Engineer: A tryptophan sits among the loops that form this site on the DUF192 domain-containing protein from Limnobacter. The binder is a 67-residue, three-helix minibinder.

The target sequence is: MNRPNFQYALIGLLLACTGSANAAGPLNPPLKTVTVTIGKQSIVAEVADTPETRETGLMNRGNLPDNKGMLFVFQDSQPHCMWMKNTPNDLDVAFADAEGQILNVENMKAETLDIHCAKGFSVYALEMRSGWFKDHKVKRGDFMDIKKPR

The starting binder is: PYLQQFRRFESRLDLTPEIRARMEELYERFRRRFAHAENEEERFAEFEQMMREIQELIREDEELKAQ

Here is the predicted structure of the unmutated complex.
């Protein structure tokens, strides 16, 4: 089952050869991803579904590519809130309920203490680069469809 | 129920003692108001009011620290 030492060295070197993990201090390691579909838009989102990953979020990350995001998954349905303390880039967030219906979209300014909350009982929050939801005409009432990884 | 997430935000702030004390009073007041709400619509309205008050306390704390 385990193809250990020789095989791991080759695979490990590929990962270690990126070397970018040391840039500007500790980066958040990549999280598992899912595909999120909103209308015709397809997004690859890292999943933050534990207290630790949700708290870390996109701290110490560079700018997001247009088709990449972070999907926060909460264990309960309530008006969840987010802020941008220690988050270096502006982000937009869409809060969604358990059915994936978008409740509201908020623009969040980098390094601010403004608290941004769902305008309803949310289970999901999708963070994208600033302007993404406006650029793709995504608003309250639209649905996000969350697909298991492929 | 709704209050736990704000305790995490508070733990990441270095609130002045005055604002921290007022924040605790706010949590206790809204805990009672949530318990008196008769339905989810009323509970959500109380949540939104609590949010406005929390945001105001954070702004006041920033002003105190700036002096």
């Amino acid at each position: 089952m385990n193809r250990p030492n020789f095989q791991y060295a080759l695979i490990g070197l590929l990962l270690a050869c990126t070397g970018s993990a040391n840039a500007a201090g500790p980066l958040n390691p990549p999280l598992k991803t899912v595909t999120v579909t909103i209308g015709k838009q397809s997004i690859v989102a890292e999943v933050a579904d534990t207290p630790e990953t949700r708290e870390t979020g996109l701290m110490n990350r560079g700018n997001l590519p247009d088709n990449k995001g972070m999907l926060f998954v909460f264990q309960d349905s309530q008006p969840h809130c987010m802020w941008m303390k220690n988050t270096p880039n502006d982000l937009d967030v869409a809060f969604a309920d358990a059915e994936g219906q978008i409740l509201n979209v908020e623009n969040m300014k980098a390094e601010t203490l403004d608290i941004h909350c769902a305008k309803g009982f949310s289970v999901y929050a999708l963070e994208m680069r600033s302007g993404w939801f406006k650029d793709h005409k995504v608003k309250r009432g639209d649905f996000m469809d969350i697909k298991k990884p492929r | 129920p709704y209050l736990q997430q704000f305790r995490r935000f508070e733990s990441r702030l270095d609130l002045t003692p005055e604002i921290r004390a007022r924040m605790e009073e706010l949590y206790e007041r809204f805990r009672r108001r949530f318990a008196h709400a008769e339905n989810e619509e009323e509970r959500f309205a109380e949540f939104e009011q609590m949010m406005r008050e929390i945001q105001e306390l954070i702004r006041e704390d920033e002003e105190l620290k700036a002096q």

How do they meet?

Analyst: Binder helices 1 and 3 lie against the target's loops, around that tryptophan, W83, and P79, C81, L113 and I115. Every structure and binding outcome here is a prediction, with no measured affinity behind it. Each mutant is compared with the parent sequence, meaning the best design so far.

Engineer: Does binding get worse or better with the binder mutation F9L?

Analyst: Worse, most likely. F9, in helix 1, lies against target C81, M82, W83 and I115, and leucine keeps only W83. The smaller side chain probably cannot span the patch that the flat ring covers.

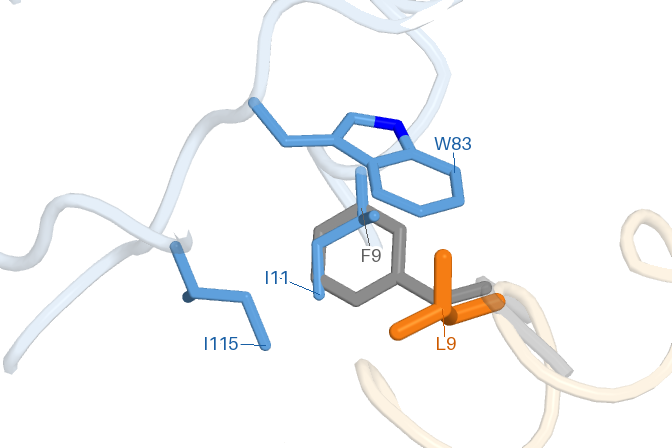
F9L with target I11, W83 and I115; in all close-ups the old side chain is gray, the new one orange and target residues blue. Only one of the repeated predictions is pictured each time, with dashes for its possible hydrogen bonds; some don't hold up in repeat predictions, and the text doesn't count them.

Engineer: Does Q55M reduce the binder's hold on the target?

Analyst: Yes, the predicted hold is greatly reduced. Q55, in helix 3, rests on target D114 and hydrogen bonds to the backbone of I115. The mutant cannot be placed reliably. Methionine is similar in length but lacks the amide, which suggests that the hydrogen bond helps position the helix.

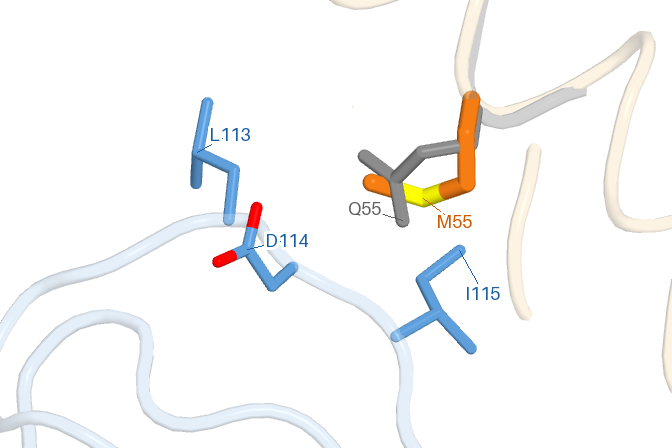
Q55M near target L113, D114 and I115.

Engineer: Tell me whether L13A with Q55D binds better or worse than the parent sequence.

Analyst: Far worse, by prediction, with no dependable binding arrangement. Binder L13, in the loop after helix 1, normally covers target W83 and L113, and alanine offers much less surface. Aspartate is shorter than glutamine and brings a negative charge near target D114. Either mutation could be responsible.

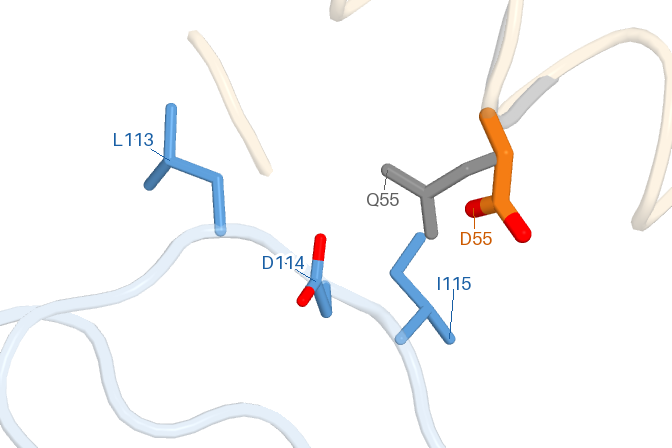
Q55D beside target L113, D114 and I115.

Engineer: State whether F9W is favourable or unfavourable for binding.

Analyst: Unfavourable in the model. Tryptophan keeps target C81, W83 and I115 but loses M82. Target F121 trades binder Y2 for F44, and binder Q5 loses its hydrogen bond to the P79 backbone. The bulkier ring may nudge helix 1 out of place.

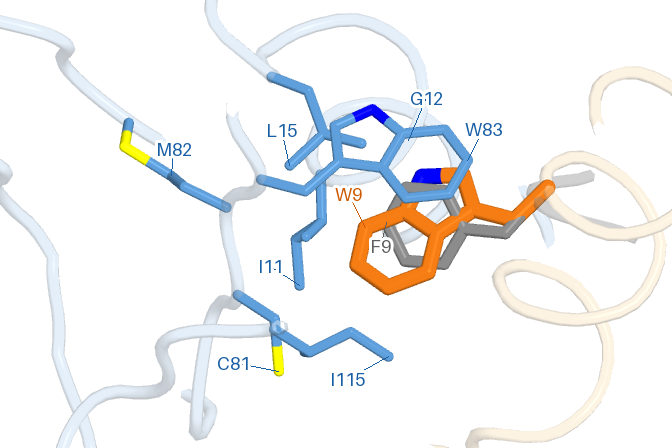
F9W with target residues including C81, M82, W83 and I115.

Engineer: Is binding worse or better with F47H?

Analyst: Most likely neither. F47, in helix 3, contacts target P79, C81 and C117, while histidine keeps only P79, and binder Y2 leaves target Q78. The lost contacts seem to cost little, but the parent sequence stays.

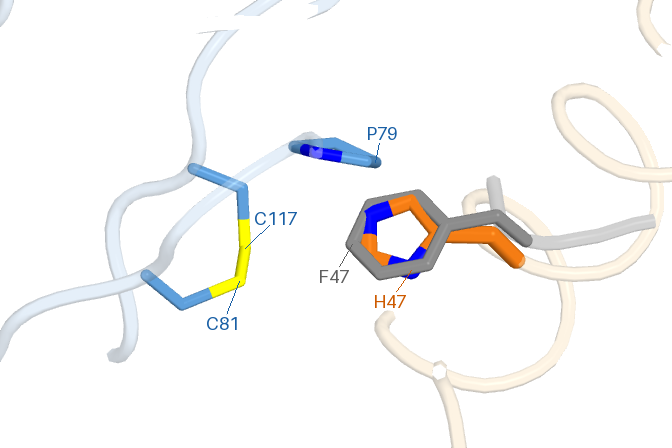
F47H with target P79, C81 and C117.

Engineer: Does I58V weaken the hold?

Analyst: Yes, the modelled hold is weaker. Both isoleucine and valine at this helix 3 position touch target L113, but the binder settles differently. Valine is one carbon smaller, so the helix may have to move to keep that contact.

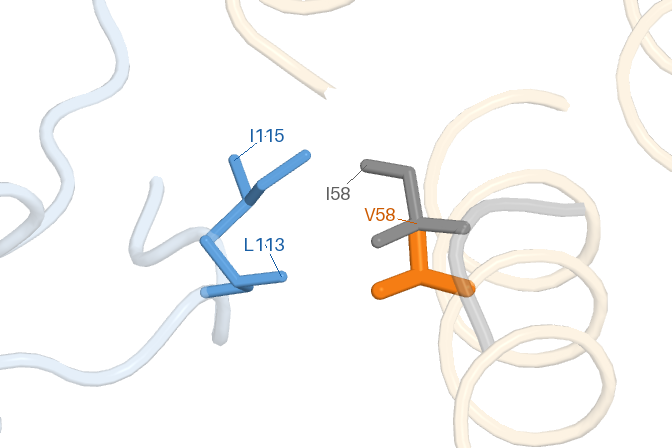
I58V near target L113 and I115.

Engineer: Do Y2Q and R12L leave binding better or worse than in the parent sequence?

Analyst: Worse, as predicted. Y2, at the start of helix 1, lies across target Q78, P79 and F121, whereas glutamine only grazes Q78. At the helix's other end, leucine keeps R12's contacts with target E55 and W83 and adds K85, but cannot form the salt bridge to E55. The two effects cannot be separated.

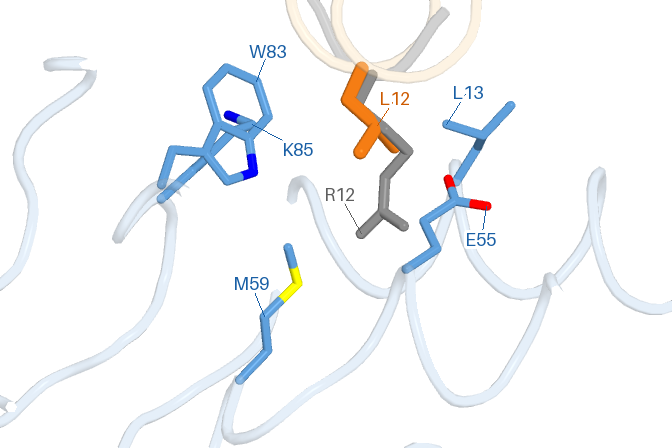
R12L with target residues including E55, W83 and K85.

Engineer: Is F6V with I58V favourable or unfavourable?

Analyst: Unfavourable, by prediction. F6, in helix 1, reaches target C81 and I115, and valine makes no lasting contact. V58 still meets target L113, while binder Y2 loses F121. Since I58V alone is also a setback, the cost of F6V is unclear.

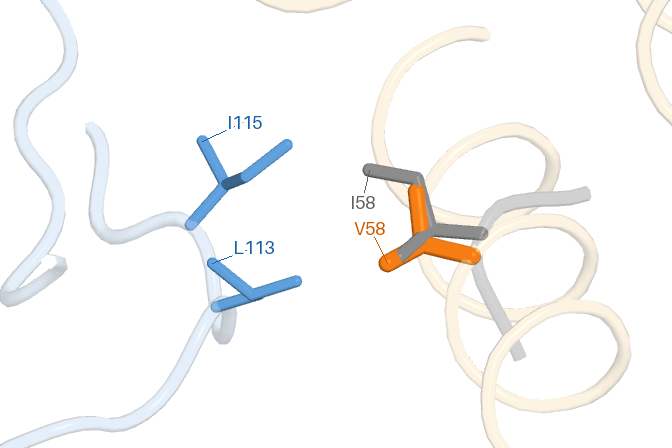
I58V beside target L113 and I115.

Engineer: Does binding get worse or better with F9Y and F44S?

Analyst: Much worse, most likely, and the model finds no convincing fit. Tyrosine adds a hydroxyl to the ring that faces target C81, M82, W83 and I115. Serine removes the helix 3 ring that lies over target P79, K119 and G120. Both ends of the site are altered, so neither mutation takes sole blame.

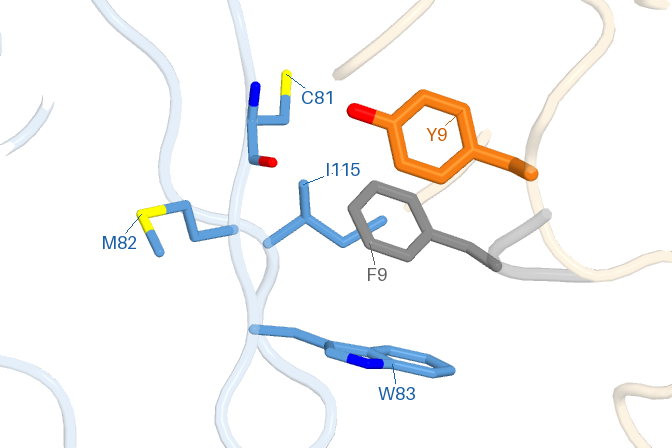
F9Y near target C81, M82, W83 and I115.

Engineer: Do F9L and L13S reduce the hold?

Analyst: Yes, the expected hold drops sharply, and the binder's placement becomes uncertain. Both original residues touch target W83, and binder L13 also covers L113. The drop exceeds that of F9L alone, suggesting that a small polar serine is a poor substitute against these hydrophobic side chains.

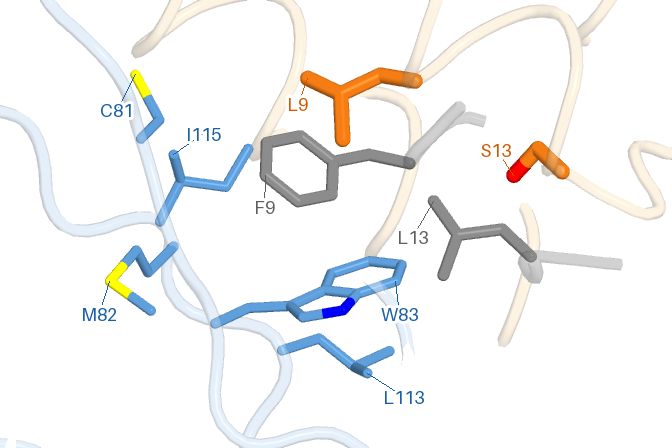
F9L and L13S with target C81, M82, W83, L113 and I115.

Engineer: Tell me whether R8K with R31K is better or worse than the parent sequence.

Analyst: Neither; predicted binding is about equal. Position 31, in helix 2, stays off the target. In helix 1, R8 has no consistent partner, but K8 hydrogen bonds to the target C81 backbone. Binder Q4 and R12 gain hydrogen bonds to target Q78 and K85, while binder Y2, Q5 and F6 lose contacts. Gains and losses may cancel, and the parent sequence stays.

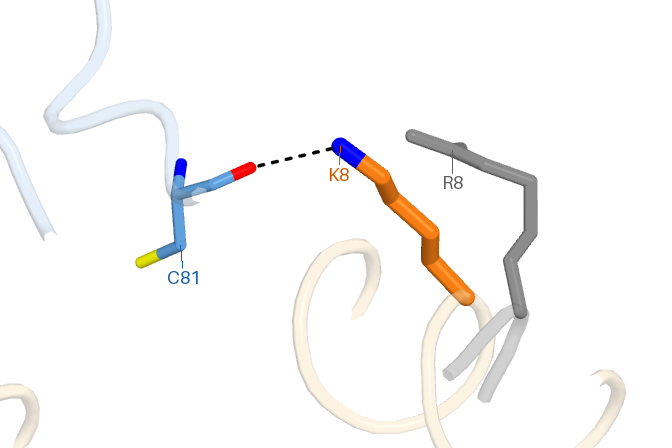
R8K with target C81.

Engineer: State whether R12A with I54L is favourable or unfavourable.

Analyst: Strongly favourable in the model, and this mutant becomes the parent sequence. In helix 3, I54 only brushes target I115, whereas leucine sits against it, perhaps because it branches farther from the backbone. A12 keeps target W83 and gives up the E55 salt bridge, which binder R8 takes over while also bonding to the C81 backbone. Binder Q5 gains a hydrogen bond to target Q78, though Y2 leaves Q78, and Q5 and F6 stop pressing on C81. Neither mutation can be credited separately.

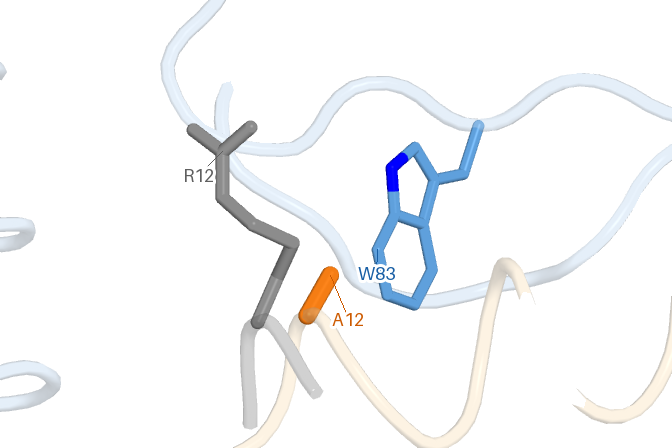
R12A with target W83.

Engineer: Is binding worse or better with R8T and M51T?

Analyst: Most likely neither, so the parent sequence stays. T8 loses the links to target E55 and C81. M51, in helix 3, touches target C81, I115 and C117, and threonine keeps only C117. Binder Y2 regains Q78, and Q5 and F6 regain C81, which may compensate, although other contacts with target Q78 and F121 go.

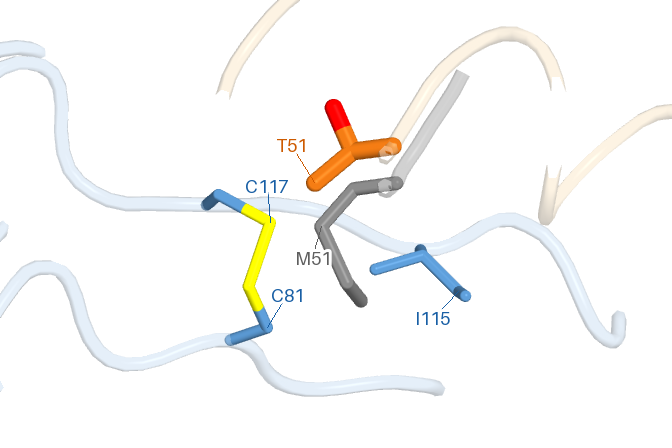
M51T near target C81, I115 and C117.

Engineer: Does F47H reduce the hold of this parent sequence?

Analyst: No, the predicted hold becomes firmer, and the mutation is carried forward. Here F47 touches target P79 and C81, and histidine keeps P79. Binder Q5 settles against C81 but loses its bond to Q78, and binder E40 leaves F121. These contacts do not clearly explain the gain. The same mutation is neutral in the starting binder, so its value seems to depend on the surrounding sequence.

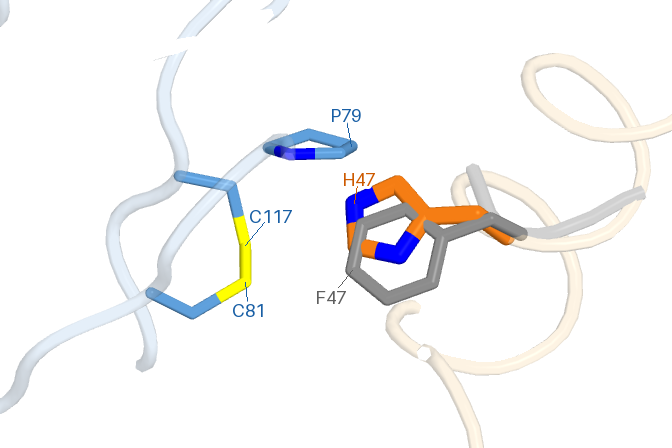
F47H beside target P79, C81 and C117.

Engineer: Do P1T and H47V leave binding better or worse than in the parent sequence?

Analyst: Far worse, by prediction. At the binder's N-terminus, proline skims target Q78, and threonine skims D76 and Q78. V47 still touches target P79, and binder Y2, R8 and E40 even gain contacts, so the contacts do not account for the drop. Position 47 may need a ring, or the less helix-friendly valine may disturb helix 3, but P1T cannot be excluded.

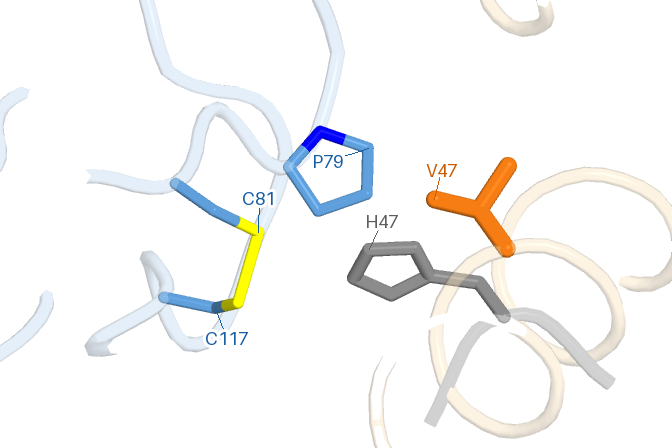
H47V with target P79, C81 and C117.

Engineer: Is R8K with F9L favourable or unfavourable?

Analyst: Very unfavourable in the model. Position 8 has no stable partner in either this parent sequence or the mutant. L9 abandons the patch around target W83 for the target's own L13. Binder Y2 and Q5 lose contacts at target P79 and H80, and the binder moves onto the target's N-terminal stretch, at F6, Q7 and I11. Losing the F9 ring plausibly loosens it from the site, though R8K may contribute.

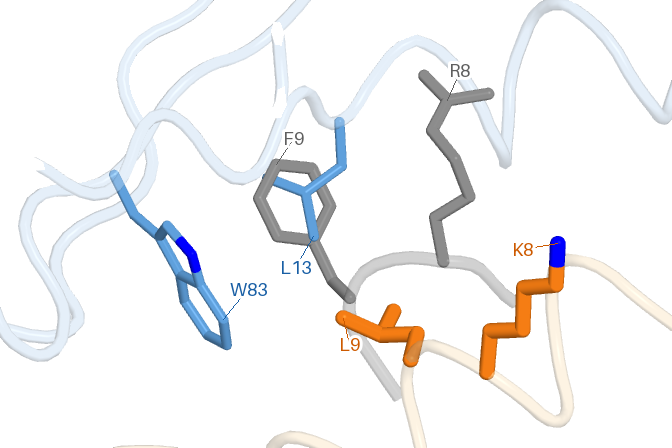
F9L and R8K with target L13 and W83.

Engineer: Does binding get worse or better with R33L and N39S?

Analyst: Most likely neither. Position 33 is in helix 2 and position 39 in the following loop, and neither engages the target before or after, which probably explains the tolerance. Binder E40 regains target F121, but the parent sequence stays.

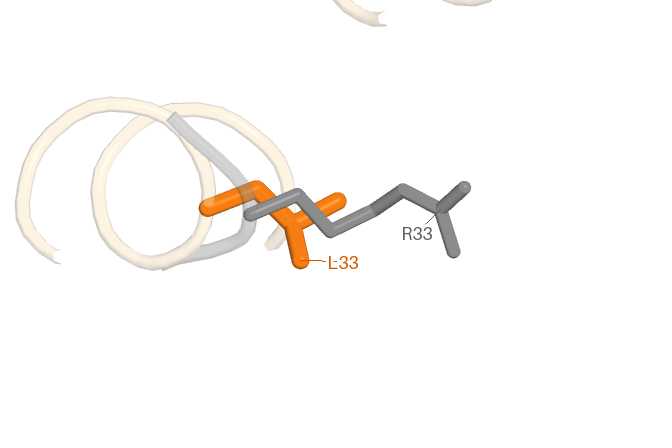
R33L, with no target residue close enough to be drawn.

Engineer: Does F9L alone reduce the hold of this parent sequence?

Analyst: Yes, the modelled hold is reduced. Leucine keeps target W83 and I115 but loses C81 and M82, and binder Q55 moving against I115 does not make up for it. The comparison suggests that R8K deepens the loss when the two are paired.

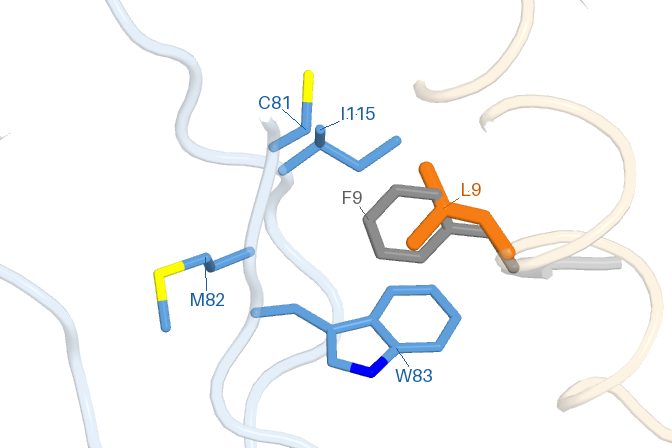
F9L near target C81, M82, W83 and I115.

Engineer: Tell me whether F9Y alone is better or worse than the parent sequence.

Analyst: Worse, as predicted. Tyrosine keeps target C81, W83 and I115, loses the close fit against M82, and hydrogen bonds to the C81 and M82 backbone. Binder E48 also gains a salt bridge to target K119. Burying a hydroxyl costs its contact with water, and the new bonds may not repay that.

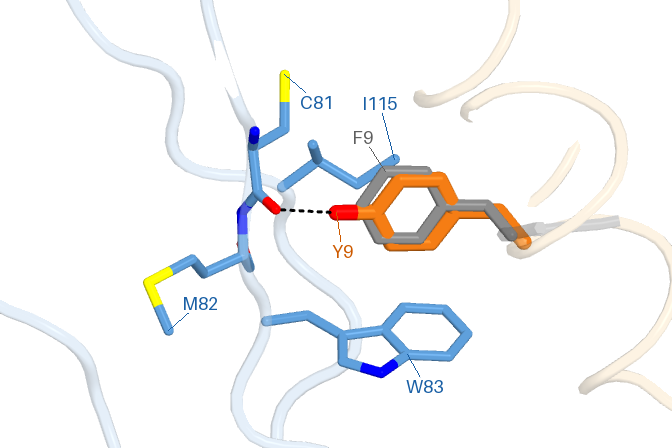
F9Y with target C81, M82, W83 and I115.

Engineer: Which design is best overall?

Analyst: The one carrying R12A, I54L and F47H. It is predicted to bind far better than the starting binder, with a confidently modelled interface.

Its sequence is: PYLQQFRRFESALDLTPEIRARMEELYERFRRRFAHAENEEERFAEHEQMMRELQELIREDEELKAQ

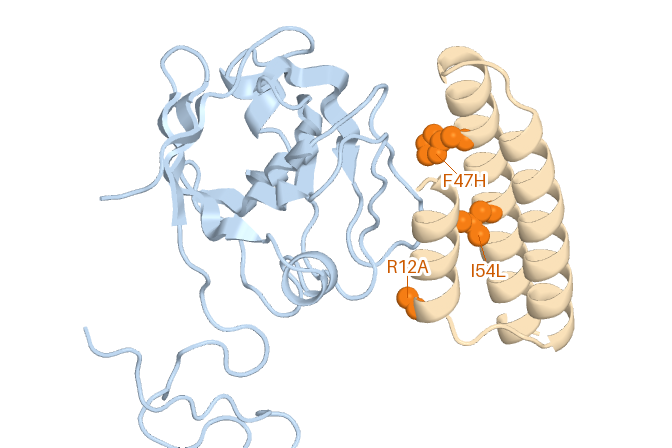
The whole final complex, with the target pale blue, the binder pale orange and the side chains that differ from the start as orange spheres.

Engineer: What does this target want from a binder?

Analyst: The predictions favor phenylalanine at binder position 9, spanning target C81, M82, W83 and I115; leucine, tryptophan and tyrosine all do worse. They favor glutamine at 55, bonding to the target I115 backbone, and isoleucine over valine at 58, against target L113. Binder Q5 bonds to the target backbone at P79 and C81 in the best design, though it is never mutated.

They also favor alanine at 12 together with leucine at 54, facing target W83 and I115, and in that setting histidine at 47, against P79. Binder Y2, L13 and F44 look worth keeping as large hydrophobic or aromatic side chains, although that evidence comes only from paired mutations. Positions 31, 33 and 39 tolerate the changes tried, as do 8 and 51 when both become threonine.

The predictions argue against shrinking the side chains that cover target W83 and L113 at positions 9, 13 and 58, removing the amide at 55, or combining P1T with H47V. Extra hydrogen bonds or salt bridges do not by themselves improve predicted binding here.